# Designing a minibinder against an archaeal DUF1893 protein

The target is a DUF1893 domain-containing protein from a Candidatus Bathyarchaeota archaeon. The site is a largely helical surface near the C-terminal end of the sequence used here, where charged side chains, mostly basic, surround a few hydrophobic ones.

Target sequence: MDDPQIAAYELKSRDVNLLIVKNGSVLYQSSDPGIAGFLRAIDECGPDLYSSTVADKIVGRAVAMLCLYCKIRYVYAVSMTEGAHKLLTEMNVPHISETYIQKLMNRQGTDLCPFERAIKGINDPEEAYKILKKFSTEIKMKASNPFQIEPSRLG

Starting design, an 87-residue minibinder: NPGKTDEELIAEMEAEVNELLKSPALDPEVRRMIRKALAEASEESDAKDVLYIAKGRLLYIRDKAKTPEARRAISEVASKVLDKILN

Structure prediction before any mutation:
Amino acid sequence: MDDPQIAAYELKSRDVNLLIVKNGSVLYQSSDPGIAGFLRAIDECGPDLYSSTVADKIVGRAVAMLCLYCKIRYVYAVSMTEGAHKLLTEMNVPHISETYIQKLMNRQGTDLCPFERAIKGINDPEEAYKILKKFSTEIKMKASNPFQIEPSRLG
Amino acid sequence: NPGKTDEELIAEMEAEVNELLKSPALDPEVRRMIRKALAEASEESDAKDVLYIAKGRLLYIRDKAKTPEARRAISEVASKVLDKILN
């Protein structure tokens, strides 16, 4: 099997959210929510991500920008947003997805993914990476979870 | 518990950024980038996009600031914008 075939197979057989393959071997995997797994892969793997293959359950424009930043050679997705598909196509990154969706929502399905919003209008992958990384770091430093919506109280 | 309206949160963010723009710690290029970022964010029709775009742009611009004082000033406003996002 080539690297794209290994990545797609192992993503599903291991039932993880993110799986990265290089030179016929699994380089990284994660079941962290959102883009946290990919950001940690960048921290831990660094240059080893260059020209690797990414398989991810859900590829939005934020994940696509991280792929461009890391110079990923091939992207496999279970679900891909139209914005991610357009971006990877324009940048000549080979990719395939099982399904296409319009937008990426938060885990509860109540709002758009905050990372997709934060990089709206950003076209430079390095700029996108820096925004995503810094936003993720500040979220961890705050007392409340920014992806958690508290119920309204009756007045 | 109803929080502030999106319009109120946006007005507060704009006030914080405009106060930041008065800081003598900012060099001219950083000041120009912040003005552009505020203008871009404020043109968005979705109120949440306004706040998230402003936040993301401020974090990016902070790295371009040449002094610790400028970076601190930008970071303080970026943190307040995140508080408004979290409402």

All structures and binding effects described here are computed predictions, and none has been measured.

The starting design meets the target with helix 3, the loop before it and part of helix 4. At one end, binder residues E44, D46, K48 and D49 form salt bridges with the target's D111, R117 and K120. In the middle, helix 3 lies across target P114, I122, I131 and F135. At the other end, helices 3 and 4 reach target K134, E138 and K142.

Each round makes a mutation in the template, meaning the best design so far, and compares the result with that template. Mutations always refer to binder residues.

## Round 1: I85V

I85V, in helix 4, is predicted to be tolerated, with binding about the same as the starting design's. Binder I85 only grazes target F135, and valine, one carbon smaller, makes no lasting contact. Binder K55 also gains some packing against target E138. The lost contact appears too marginal to matter, and the starting design remains the template.

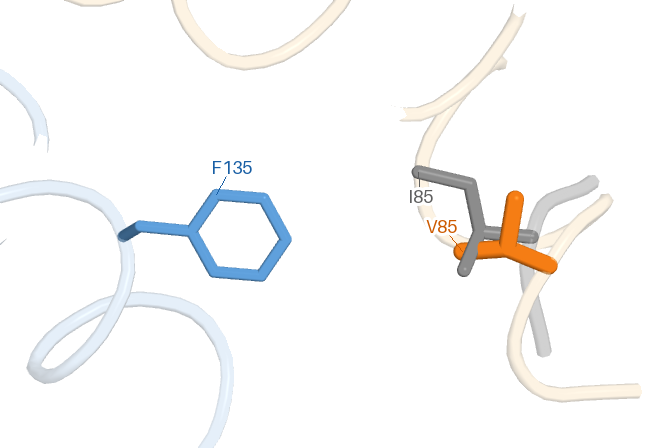
I85V beside target F135, with the old side chain in gray, the new one in orange and the target residue in blue. In every panel, a dashed line is a polar contact in that particular model; the description keeps to bonds found in a majority of the models.

## Round 2: Y52W

Y52W, in helix 3, is predicted to leave binding essentially unchanged. The tyrosine rests against target P114, R117 and F135. With tryptophan, the binder is modelled in a different pose, where the new ring meets target P4, Y74, P94, H95 and I96. The similar outcome therefore does not show that a larger ring fits the original site. The template keeps Y52.

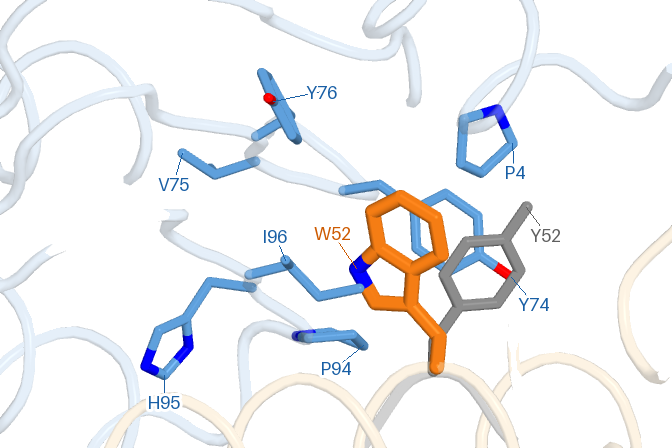
Y52W, with the old binder laid onto the new pose, near target P4, Y74, P94, H95 and I96.

## Round 3: E44D

E44D, in the loop before helix 3, is predicted to impair binding. Binder E44 forms a salt bridge with target K120, whereas the variant cannot be placed reliably on the target. Aspartate has the same charge but is one methylene shorter, which suggests that this bridge needs the reach of glutamate. The mutation is dropped.

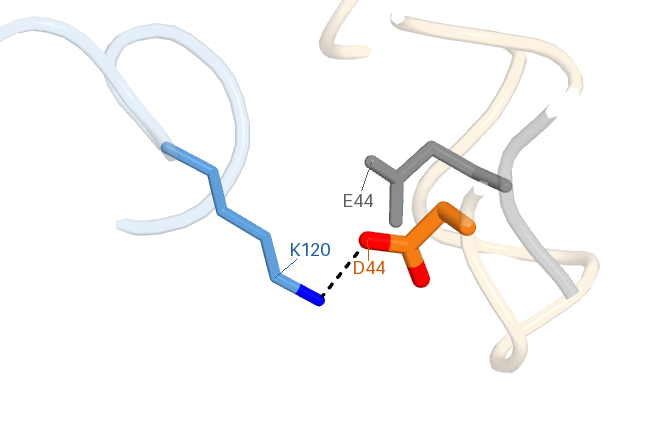
E44D, shown with target K120.

## Round 4: K48E

K48E, early in helix 3, is expected to reduce affinity sharply. The lysine lies against target D111 and R117 and forms a salt bridge with D111. No dependable binding mode emerges for the variant. Reversing the charge would remove that bridge and put two carboxylates close together, a cost that nearby R117 apparently does not offset. K48 stays.

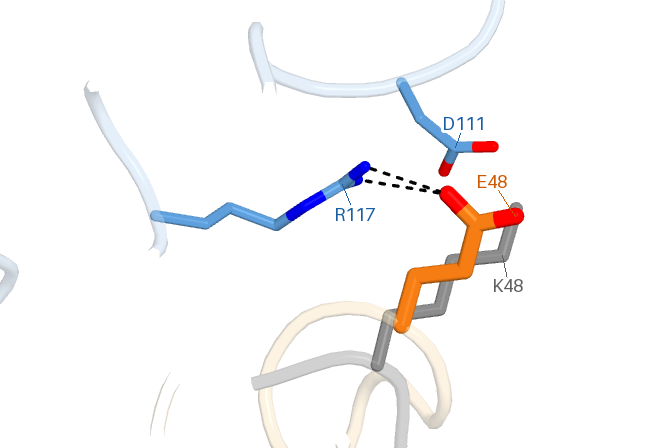
K48E next to target D111 and R117.

## Round 5: D83N

With D83N in helix 4, the design is predicted to bind about as well as the template. The salt bridge from binder D83 to target K142 becomes a hydrogen bond. Elsewhere, binder L82 loses its contact with target F135, and binder K64 comes near the similarly charged target K130. A neutral amide of the same length seems an adequate partner for K142, but it offers no gain and is not adopted.

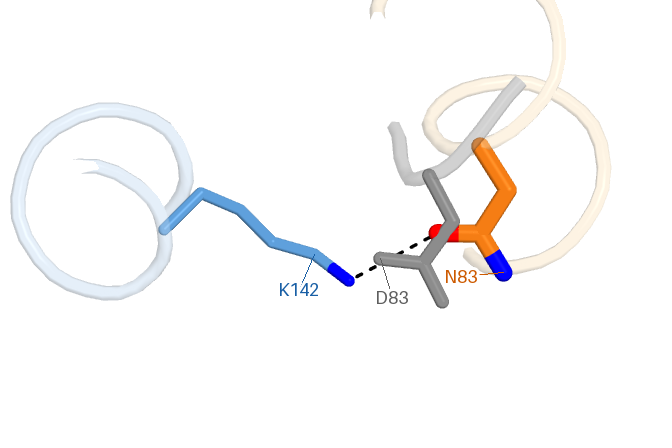
D83N and target K142.

## Round 6: L59R

L59R, in helix 3, is predicted to be highly damaging. Binder L59 sits against target K134 and F135, where it can cover the hydrocarbon stem of the lysine and the aromatic ring. The arginine variant has no trustworthy modelled complex. A long, charged side chain probably fits this nonpolar contact poorly, and K134 may also repel it. The template is unchanged.

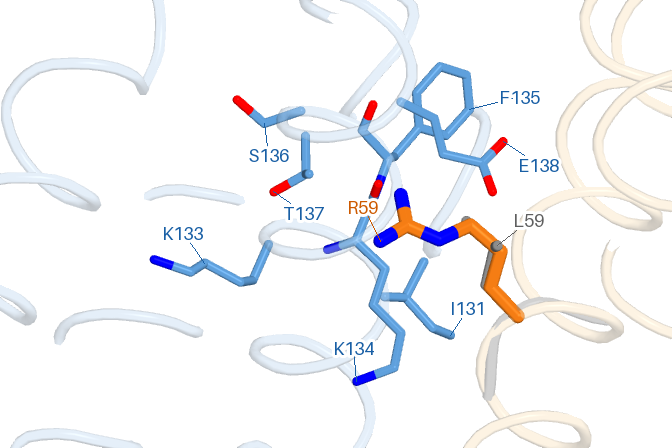
L59R among target residues including I131, K134, F135 and E138.

## Round 7: K80A

K80A, in helix 4, is predicted to improve binding. Neither lysine nor alanine makes a persistent target contact here, but other contacts shift. Binder D49 now packs against target K120 and binder L59 against target E138, while binder K55 comes close to the positive charge of target K142. Binder L82 loses its packing with target F135, E138 and K142.

These mixed changes do not clearly explain the gain. Alanine favors helices, and removing a positive charge may help against a lysine-rich site, though both ideas are inferences. The K80A design becomes the template.

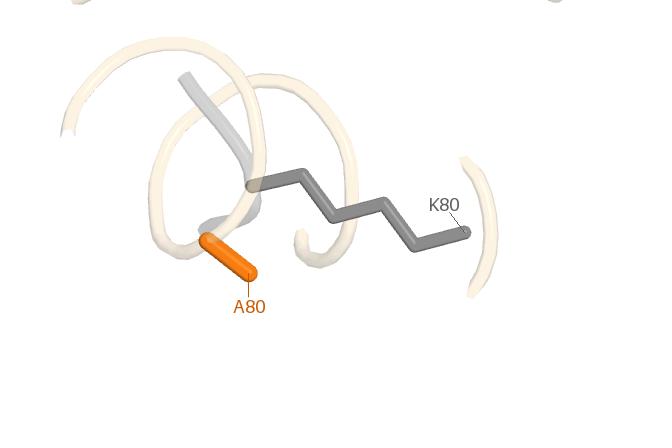
K80A, with no target residue close enough to be drawn.

## Round 8: D63E

The D63E variant is predicted to bind much worse than the new template. Binder D63, in helix 3, both packs against target K134 and forms a salt bridge with it. With glutamate, the binder's position becomes uncertain. Since the charge is conserved, the likely problem is geometry: an extra methylene may carry the carboxylate beyond its best position. D63 is retained.

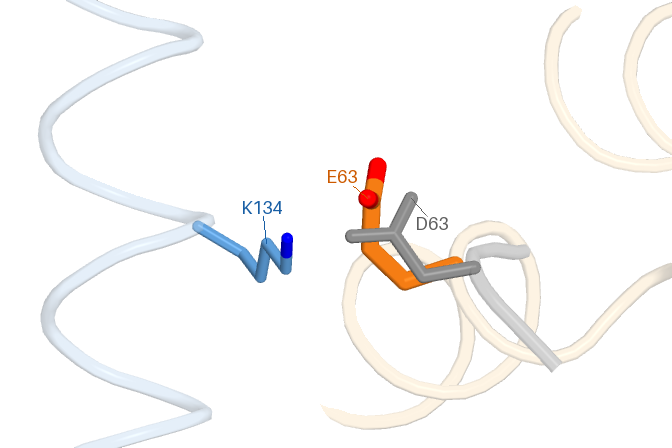
D63E alongside target K134.

## Round 9: L59N

L59N is predicted to impair binding severely. In the template, this helix 3 leucine touches target K134, F135 and E138, while the variant finds no convincing placement. Asparagine is close to leucine in size but polar, so size alone does not appear to satisfy this position. Its lower helix propensity may add to the cost. The mutation is discarded.

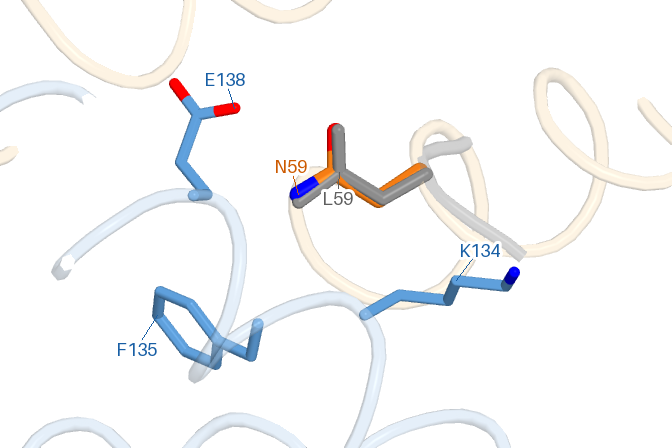
L59N facing target K134, F135 and E138.

## Round 10: Y52D

Y52D is expected to reduce affinity greatly. The tyrosine on helix 3 offers a broad, flat surface to target P114, R117 and F135, and the aspartate variant yields no reliable complex. An acid could in principle pair with R117, but it is probably too small and polar to replace a ring that spans all three residues. Tyrosine remains in the template.

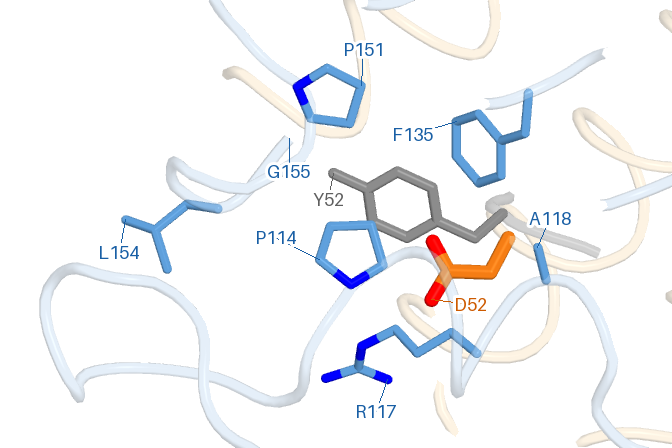
Y52D with target residues including P114, R117, A118 and F135.

## Round 11: D83Q

D83Q, in helix 4, is predicted to be damaging. Binder D83 holds a salt bridge with target K142, despite lying near the acidic target E138, whereas glutamine only brushes K142. Binder L82 regains contact with E138, but the packing of binder D49 on target K120 and of binder L59 on E138 is lost. Binder K55 also moves away from K142.

Taken with D83N, which is tested on the earlier template, this suggests that a short polar side chain positioned to engage K142 matters more than the charge itself. The template keeps D83.

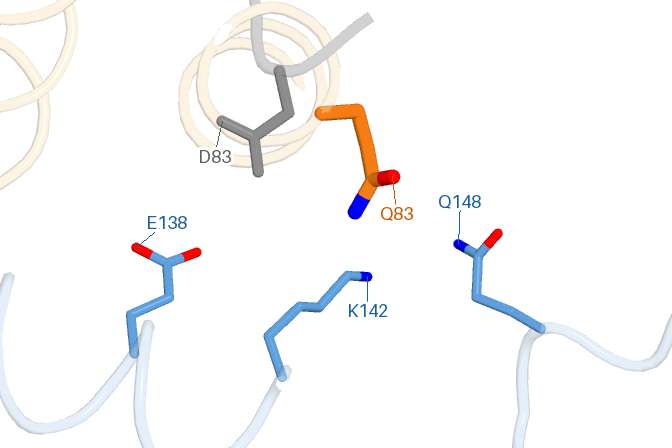
D83Q near target E138, K142 and Q148.

## Round 12: L59K

With L59K, the design is predicted to bind far worse. Leucine's contacts with target K134, F135 and E138 give way to a complex that cannot be modelled with confidence. Lysine might pair with E138, but it would also bring a positive charge next to K134 and remove a branched hydrocarbon from F135. As with arginine, the exchange seems unfavorable, and it is not carried forward.

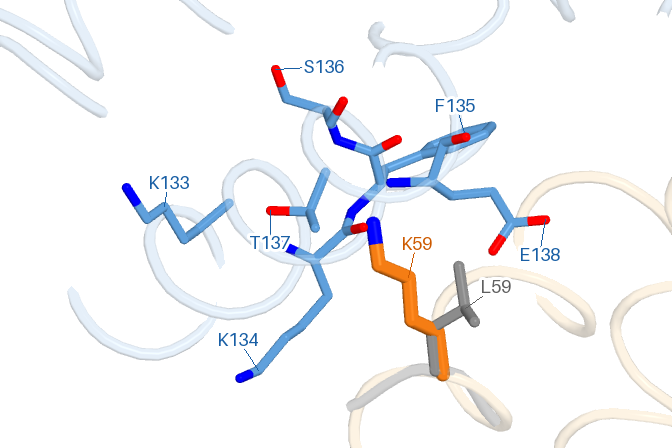
L59K against the target stretch from K133 to E138.

## Round 13: K55V

K55V, in helix 3, is expected to enhance affinity greatly. Binder K55 lies on target F135 and forms a salt bridge with target E138, but it also sits near the like charge of target K142. Valine keeps the F135 contact and gives up both charge interactions. In helix 4, binder L82 again packs against F135 and E138, and binder S79 trades a hydrogen bond to E138 for one to K142.

A plausible reading is that a compact hydrophobic residue suits F135, relieves the repulsion and lets helix 4 settle, which together outweigh the lost salt bridge. The template is now K80A+K55V.

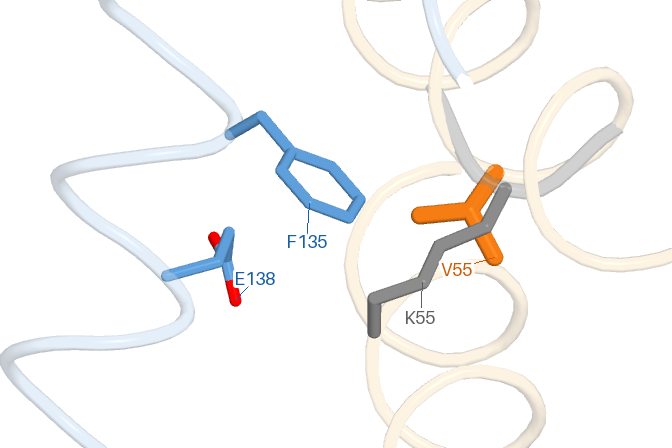
K55V beside target F135 and E138.

## Round 14: E7A

E7A, in helix 1, is predicted to be neutral for binding. Neither the glutamate nor the alanine holds a contact with the target, consistent with a position outside the interface. The mutation is not kept.

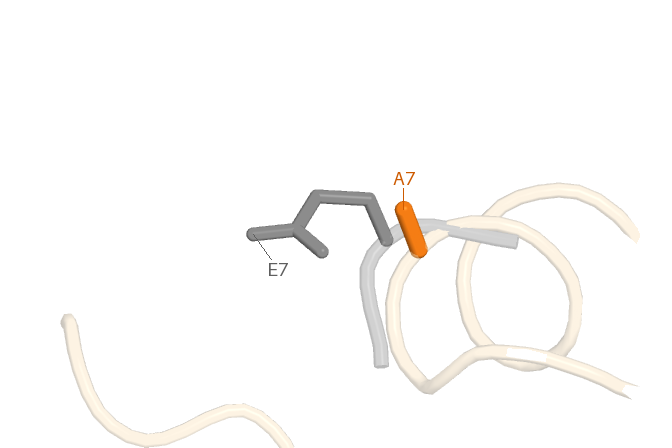
E7A, with no target residue near enough to appear.

## Round 15: L59F

L59F is predicted to be strongly damaging. Phenylalanine touches the same target residues as leucine, K134, F135 and E138, so the contacts alone do not explain the loss. The larger, rigid ring may fit less comfortably between helix 3 and the target. Position 59 thus appears to select for shape as well as hydrophobicity, and leucine stays.

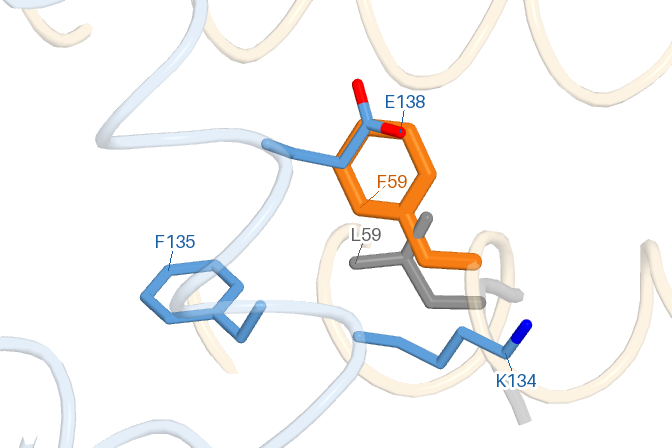
L59F, shown with target K134, F135 and E138.

## Round 16: L59Q

L59Q is expected to reduce affinity by a wide margin. The leucine's packing against target K134, F135 and E138 has no well-defined counterpart in the variant, whose placement is uncertain. Glutamine is uncharged and sits well in helices, so the result points to a polar amide being a poor substitute for leucine's branched, nonpolar tip. The template stays as it is.

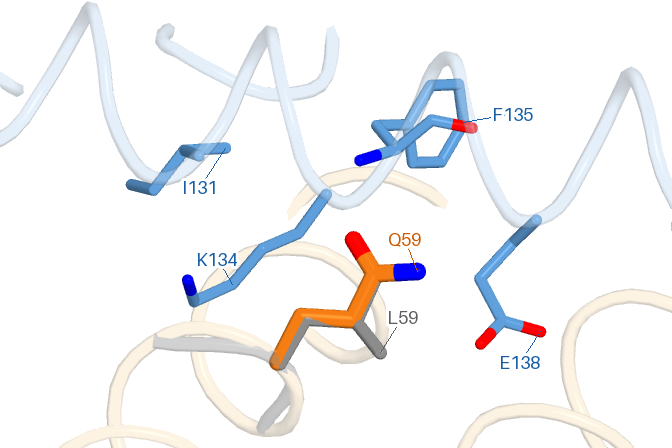
L59Q among target I131, K134, F135 and E138.

## Round 17: I53T

I53T, in helix 3, is predicted to impair binding heavily. Binder I53 leans on target K120, while threonine instead forms a hydrogen bond to the backbone of target R117. Binder K64 also moves away from target K130. Neither the new bond nor the eased repulsion appears to repay the lost nonpolar packing, which may help hold K120 in place for its salt bridges. I53 is retained.

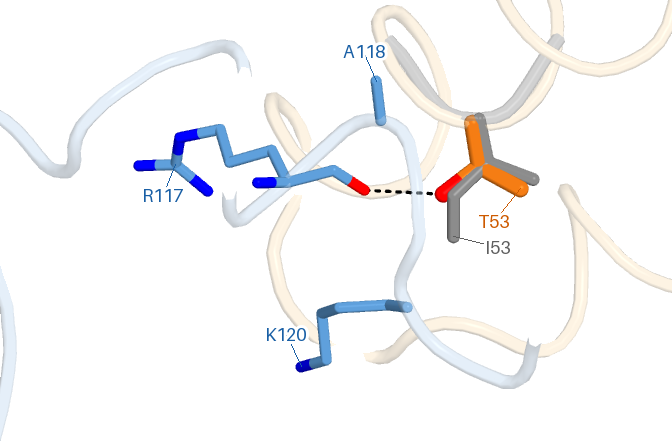
I53T next to target R117, A118 and K120.

## Round 18: V55I

V55I is predicted to be tolerated, with no clear change in binding. Isoleucine rests on target F135 just as valine does, and binder K64 no longer sits close to target K130. This helix 3 position seems to accept either branched hydrophobic residue, with no evident benefit from the extra carbon. The template keeps valine.

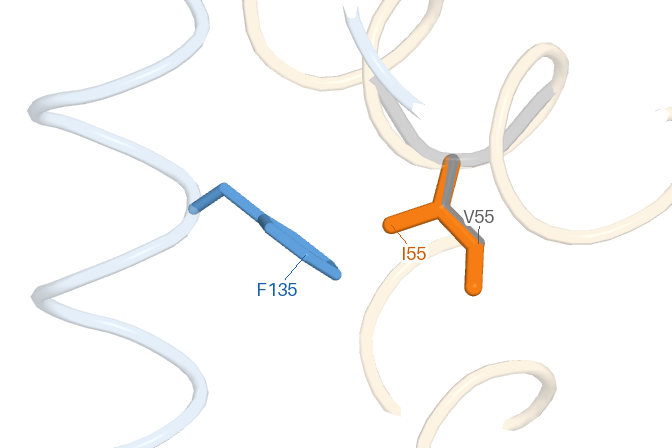
V55I against target F135.

## The final design

The best design overall is K55V+K80A, which is predicted to bind far better than the starting design and has a confidently modelled interface.

Final sequence: NPGKTDEELIAEMEAEVNELLKSPALDPEVRRMIRKALAEASEESDAKDVLYIAVGRLLYIRDKAKTPEARRAISEVASAVLDKILN

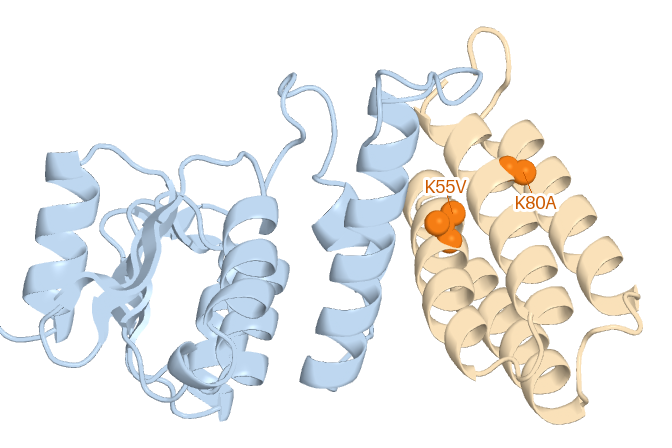
The whole final complex, with the target in pale blue, the binder in pale orange and the side chains changed by K55V+K80A as orange spheres.

## What this target wants from a binder

The predictions favor a hydrophobic center built around target F135, covered by binder Y52, V55, L59 and L82. Position 55 does best with valine or isoleucine. Position 59 favors leucine over every charged, polar or aromatic replacement tried. Tyrosine suits position 52, where tryptophan changes the modelled pose and aspartate is predicted to be very damaging. Nearby, position 53 favors nonpolar packing against target K120 over a new hydrogen bond.

Around this center, the predictions favor complementary charges at the right reach: glutamate at binder 44 for target K120, lysine at 48 for target D111, and aspartate at 63 for target K134. Position 83 accepts aspartate or asparagine opposite target K142. Binder D46, D49, R57, Y60, R62 and S79 also make modelled contacts, but like L82 they are not varied, so their preferences remain open. Outside the direct contacts, alanine is favored over lysine at position 80.

The changes to avoid, by these predictions, are polar or charged side chains in the hydrophobic center, an aromatic ring at 59, and like charges facing target D111 or K142. Swapping aspartate and glutamate also calls for caution, since shortening E44 and lengthening D63 are both expected to reduce affinity.